# Tuning a minibinder against a Leucobacter siderophore-interacting protein

Our target was a protein from Leucobacter that contains a siderophore-interacting protein C-terminal domain. The site combined the edge of a β-strand with the helices and loops around it.

Here is the target sequence: MDPDDSATTDPRTHAEHDHGHLDCVLAAGDISDLPGLRAWCASLPRHSYGQIFIEVFTPFQIQPLDAPHHVGVTWLCREERRPSTRPGIGVPRGQTLADAVDAWLSEWIRADPHSWHFMLWMGARSSSVMRSFWRRVEAEVDQLWSGEMSR

And here is the starting design, a minibinder of 63 residues: MFRGLSPEVQAILDRLMASSDKEERKELARQILAQIKKQMRGDKGATLNFTFVRFVKEVIKAQ

Predicted starting complex, target first:
């Protein structure tokens, strides 16, 4: 039971916390993840903040997603990326998504080492690129926690 | 408590929180990590709560 989530002064508004990192979320998925992402968004506190990245092929696949006001939703359209395969290298499914998530994580982690207090929704699991990416994220987190614990 | 936990992980966590046996707690924590890794390799989206994983690893390393 979580009485602090519903019954008292709302500490989740960040009045007493350093930037409210405990309510930060990051999600990454593709079009097949929309039902799961909708359910996940519905479970989030209203004061949540962070970012959702959704990879689709064409802008016509973009659909409404009700997320908390301060959670950004960014749609990544692979069709718009096709002209960028200029050295003859095609961009695999999931690579655009992985690059966006990695950039966000790099900025978040470097800006505040204590920012590892967030929730990550790991989607786009049909993509081997994304499965490999999530394994690397897990390994990086393991290294960080091992170093922190050895202090 | 911790948000975003699957029912399978929550069940193991409940057992861990009810235990005062140091070795039992460590074994349950290892089972939690195994379940999380299984879920990360599944076909559906999975939630990873970094605060929770940190807690679990601290249980494993406790004296």
């Amino acid at each position: 039971m979580d009485p602090d989530d519903s019954a008292t002064t709302d500490p989740r508004t960040h009045a007493e916390h350093d930037h409210g990192h405990l309510d930060c979320v990051l999600a990454a998925g593709d079009i097949s993840d929309l039902p799961g992402l909708r359910a996940w968004c519905a479970s989030l506190p209203r004061h949540s903040y962070g970012q959702i990245f959704i990879e689709v092929f064409t802008p016509f696949q973009i659909q409404p997603l009700d997320a908390p006001h301060h959670v950004g939703v960014t749609w990544l359209c692979r069709e718009e990326r096709r002209p960028s395969t200029r050295p003859g290298i095609g961009v695999p499914r999931g690579q655009t998504l992985a690059d966006a998530v990695d950039a966000w994580l790099s900025e978040w982690i470097r800006a505040d080492p204590h920012s590892w207090h967030f929730m990550l929704w790991m989607g786009a699991r049909s993509s081997s690129v994304m499965r490999s990416f999530w394994r690397r994220v897990e390994a990086e987190v393991d290294q960080l926690w091992s170093g922190e614990m050895s202090r | 408590m911790f948000r975003g936990l699957s029912p399978e992980v929550q069940a193991i966590l409940d057992r861990l929180m009810a235990s005062s046996d140091k070795e039992e707690r460590k074994e349950l924590a290892r089972q939690i990590l195994a379940q999380i890794k299984k879920q990360m390799r599944g076909d559906k989206g999975a939630t990873l709560n970094f605060t929770f994983v940190r807690f679990v690893k601290e249980v494993i390393k406790a004296q």

All the structures and binding changes we will discuss came from computation, not experiment. Each substitution was made on the running best, initially the starting design, and compared with it.

## 1. T51R

T51R, in the binder's third helix, came out behind in the prediction and was dropped. The threonine had hydrogen-bonded to target His117. The arginine variant could not be placed reliably, so we can only suspect that a long, charged side chain fitted poorly beside this target loop.

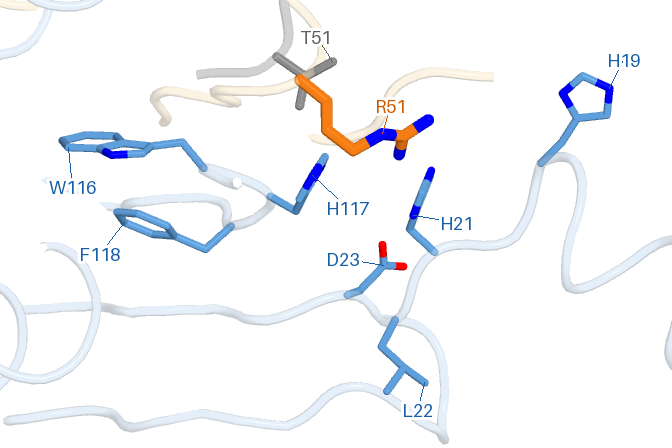
T51R near target Leu22, His117 and Phe118, with the old side chain in gray, the new one in orange and target residues in blue. Here and below, any dashes link polar atoms that lie close in one sampled model; the description keeps to bonds found in a majority of the models.

## 2. K44D

K44D scored level with the starting design, which stayed in place. Lysine and aspartate alike only grazed target Met122 and Arg125 from this binder loop, probably too lightly for the charge reversal to matter.

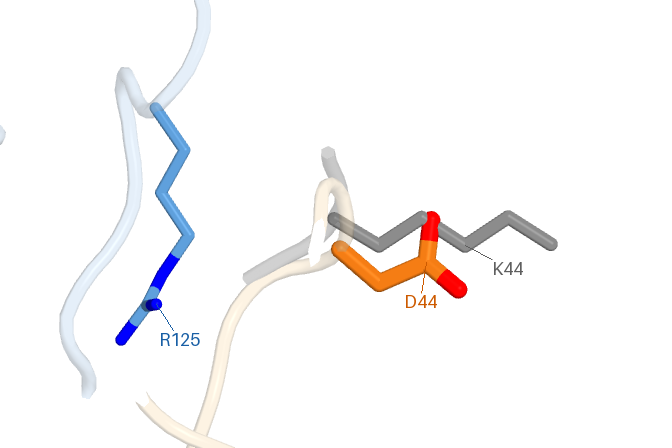
K44D beside target Arg125.

## 3. K57Y

With K57Y, the binder was predicted to bind far more tightly. The lysine, on the third helix, had formed a salt bridge with target Asp142 and rested against target Trp145. Tyrosine hydrogen-bonded to Asp142 instead and packed against it, Trp145 and Ser146. Nearby, binder Lys61 gained a hydrogen bond to the Trp145 backbone and contact with Ser146, although binder Arg3 lost touch with target Met119.

Why might that trade pay? Tyrosine offers both a polar tip and a broad ring, so it plausibly covered more of the target helix while still satisfying the aspartate. This became the running best.

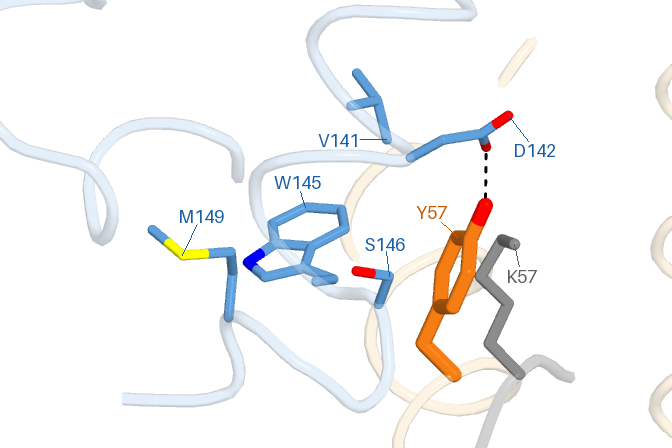
K57Y with target Asp142, Trp145 and Ser146.

## 4. V53N

V53N scored far below the running best and was discarded. The valine, one helical turn from binder Tyr57, had also leaned on target Trp145. No dependable structure emerged for the variant, but a polar amide would likely be a poor replacement for hydrocarbon against that ring.

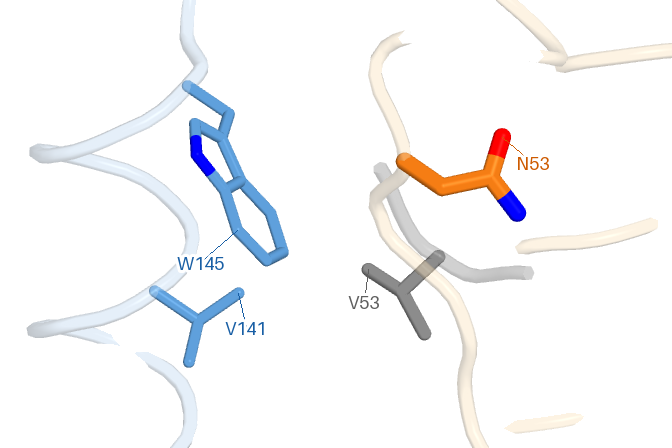
V53N, laid onto the earlier design's pose, with target Val141 and Trp145.

## 5. G45P

G45P was predicted to stabilize the complex, and it was carried forward. In the loop just before the binder's strand, glycine had only brushed the target around Trp121. Proline settled against that tryptophan. Elsewhere, binder Arg3 gained a hydrogen bond to the backbone of target Leu22, while binder Lys61 came away from target Ser146. The proline ring may have helped both by adding nonpolar contact and by stiffening the entry to the strand.

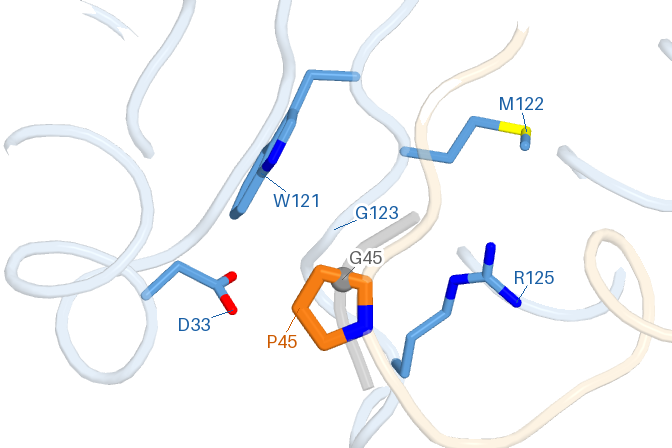
G45P near target Trp121, Met122, Gly123 and Arg125.

## 6. N49W

N49W, on the binder's strand, came out far behind in the prediction and was not kept. Asparagine had lain against target Met119; tryptophan kept that contact and reached target Leu22, and binder Thr47 also met Met119. But look at the cost: binder Phe50 lost its packing with target Trp145, and binder Arg3 lost its contacts with target Leu22 and Pro45. The bulky ring seems to have gained local contact by unsettling the wider fit.

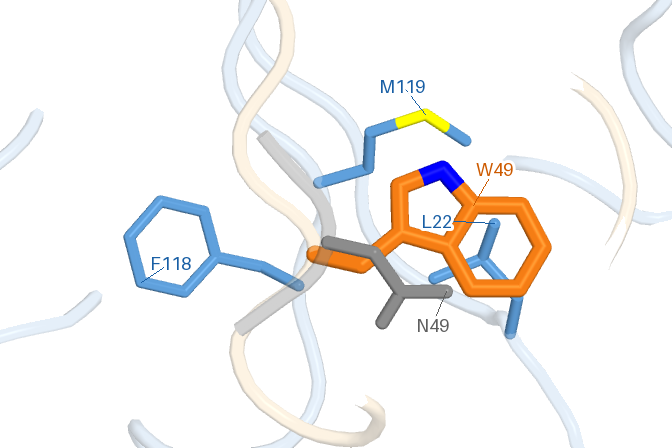
N49W with target Leu22, Phe118 and Met119.

## 7. M40K

For M40K, the prediction was much weaker binding, so methionine stayed. From the binder's second helix, it had packed against target Met122 and Glu138. Lysine kept the backbone hydrogen bond to target Arg125 and formed a salt bridge with Glu138, but gave up Met122. Among other shifts, binder Arg41 lost its own salt bridge to Glu138. One reading is that the binder sacrificed nonpolar packing merely to exchange one ion pair for another.

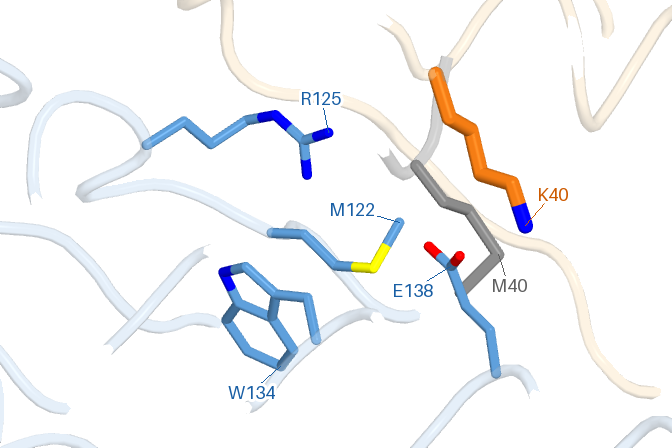
M40K among target Met122, Arg125, Trp134 and Glu138.

## 8. T51P

T51P scored above the running best and replaced it. Threonine's hydrogen bond to target His117 gave way to proline packing against both His117 and target Leu22. Binder Gln39 gained a backbone hydrogen bond to target Arg125, while binder Lys61 lost a salt bridge to target Glu148.

Recall that arginine had fared worse here. Together, the trials suggest that this spot suited a compact side chain, and proline is often comfortable in the first turn of a helix.

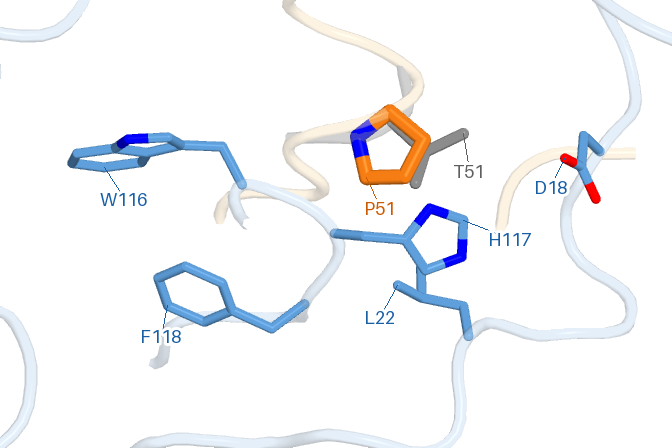
T51P beside target Leu22, Trp116 and His117.

## 9. R25K

R25K left predicted binding essentially unchanged and was not adopted. This position on the binder's second helix kept its positive charge, and neither side chain made lasting contact with the target.

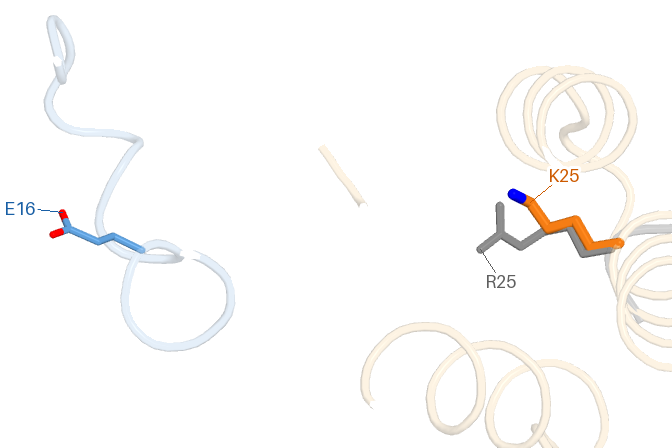
R25K shown with target Glu16.

## 10. M1S

M1S came out neither ahead nor behind, and the running best stood. Neither methionine nor serine held on to the target from the binder's N-terminus, so there was apparently little to lose.

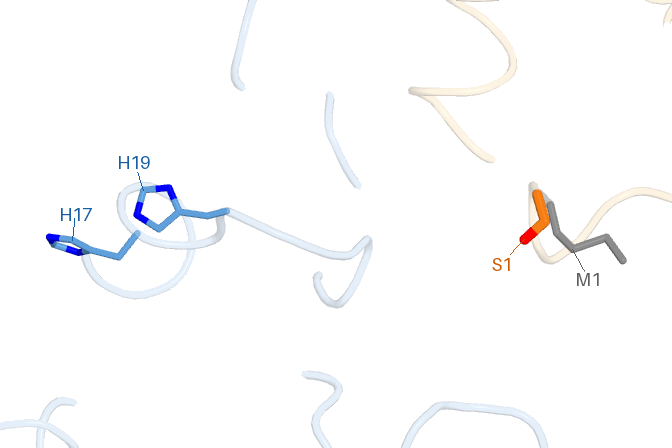
M1S shown with target His17 and His19.

## 11. K61R

With K61R, the complex was predicted to be about as stable as before, and lysine remained. Near the end of the third helix, it had hydrogen-bonded to target Ser150 and the backbones of target Trp145 and Gly147. Arginine kept only the Trp145 bond but packed against target Ser146, perhaps an even trade.

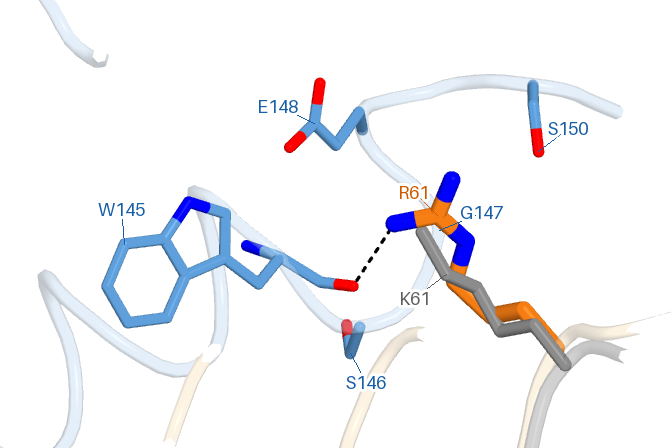
K61R near target Trp145, Ser146, Gly147 and Ser150.

## 12. M1A

M1A scored about the same as the running best and was set aside. Alanine, like methionine and serine, found no steady partner on the target, suggesting that the binder's first side chain mattered little.

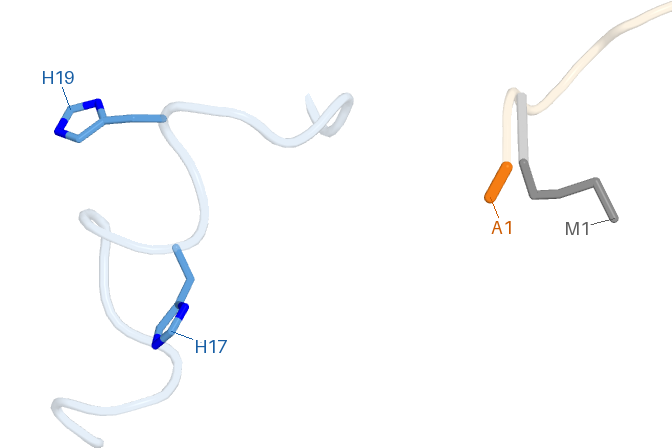
M1A with target His17 and His19.

## 13. F2Y

F2Y made no appreciable difference to predicted binding and was not retained. Phenylalanine, in the binder's opening loop, had lacked any persistent target contact. Tyrosine touched target Gly20, but that addition apparently counted for little.

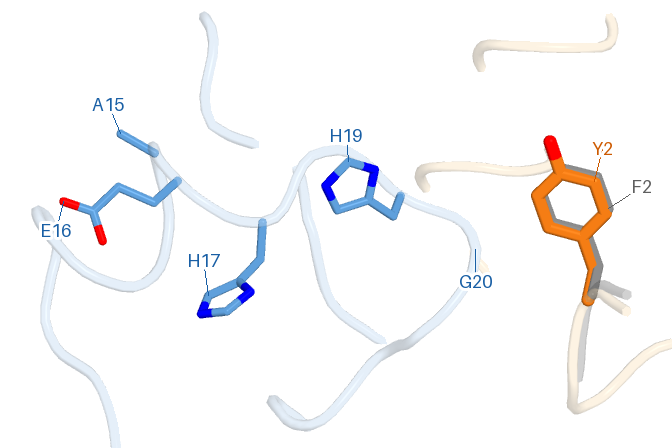
F2Y near target His17, His19 and Gly20.

## 14. F2I

F2I came out even in the prediction, leaving phenylalanine in place. Neither residue engaged the target consistently, so an aromatic ring seemed unnecessary here.

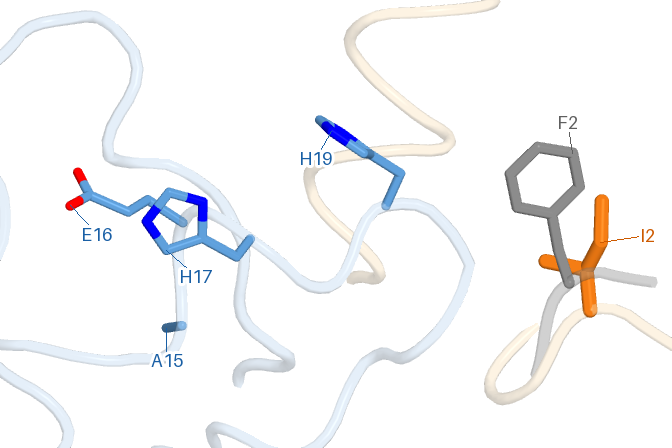
F2I with target Glu16, His17 and His19.

## 15. R3M

R3M was predicted to bind about as tightly as the running best, which kept its arginine. Methionine preserved this loop position's packing with target Pro45 and Met119 but lost the hydrogen bond to the backbone of target Leu22. Meanwhile, binder Asn49 moved from Met119 to Leu22, and binder Arg54 gained a hydrogen bond to target His114. These shifts may have balanced out.

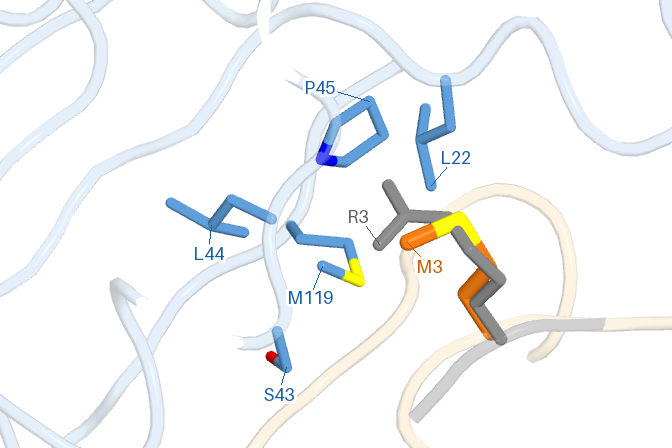
R3M beside target Leu22, Pro45 and Met119.

## 16. F50L

F50L scored on a par with the running best and was not carried forward. At the start of the third helix, leucine preserved phenylalanine's backbone hydrogen bond with target Phe118 and its packing with target Trp116, Phe118, Val141 and Trp145. Contact with target Leu120 disappeared, as did the bond from binder Gln39 to target Arg125. A smaller hydrophobic side chain seemed to fill this pocket adequately.

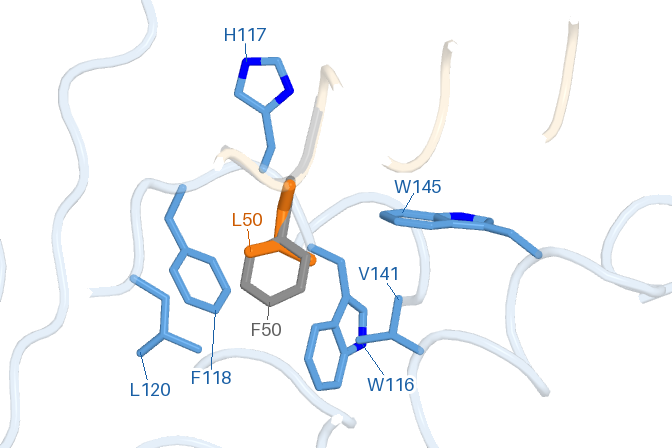
F50L among target Trp116, Phe118, Leu120, Val141 and Trp145.

## 17. V53E

V53E was predicted to destabilize the complex, so valine stayed. Glutamate still lay against target Trp145, and binder Pro45 gained contact with target Gly123. However, binder Lys37 lost its packing with target Glu138, and binder Gln39 its bond to target Arg125. As with asparagine, a polar group probably suited this nonpolar patch poorly, although the contacts do not explain why asparagine cost more.

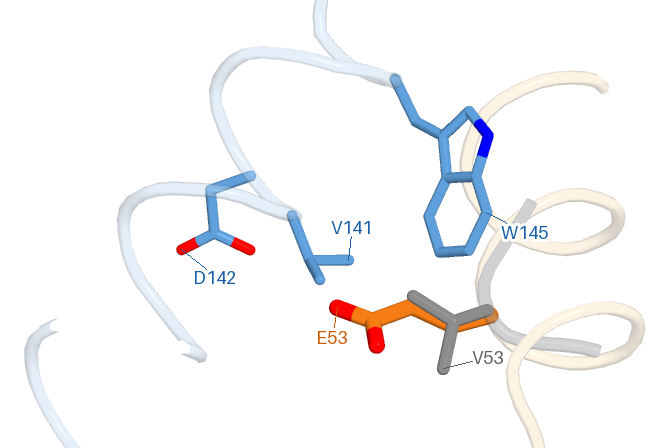
V53E with target Val141, Asp142 and Trp145.

## 18. K61N

K61N scored much like the running best and did not replace it. Asparagine kept the hydrogen bond to the backbone of target Trp145 but lost lysine's bonds to target Gly147 and Ser150; binder Gln39 also let go of target Arg125. Those bonds appeared dispensable.

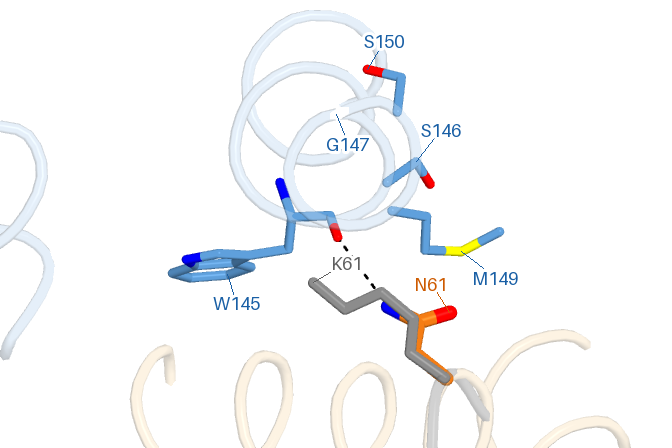
K61N near target Trp145, Gly147 and Ser150.

## What this target wants from a binder

The best design overall carried G45P/T51P/K57Y. It was predicted to bind far more tightly than the start, with a confidently modelled interface.

Here is its sequence: MFRGLSPEVQAILDRLMASSDKEERKELARQILAQIKKQMRGDKPATLNFPFVRFVYEVIKAQ

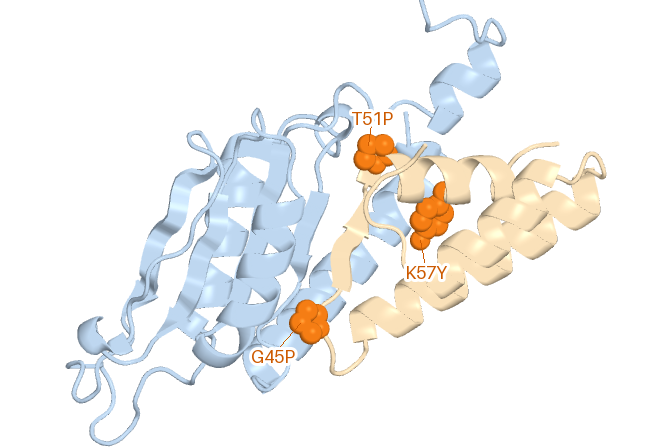
The whole final complex, with the target in pale blue, the binder in pale orange and the G45P/T51P/K57Y side chains as orange spheres.

So what did the predictions favor? The foundation was backbone pairing: binder Ala46, Leu48 and Phe50 hydrogen-bonded to target Met122, Leu120 and Phe118, respectively. Around target Trp145, the favored binder residues were a hydrophobic phenylalanine or leucine at 50, a small nonpolar valine at 53 and, for the largest gain, a tyrosine at 57 that also hydrogen-bonded to target Asp142. Prolines were preferred on either side of the binder's strand, at 45 against target Trp121 and at 51 against target Leu22 and His117. Methionine was favored at 40, against target Met122.

Binder positions 1, 2, 3, 25, 44 and 61 tolerated the substitutions tried. What the predictions argued against was tryptophan's bulk at 49, a long positive side chain at 40 or 51, and a polar or acidic one at 53.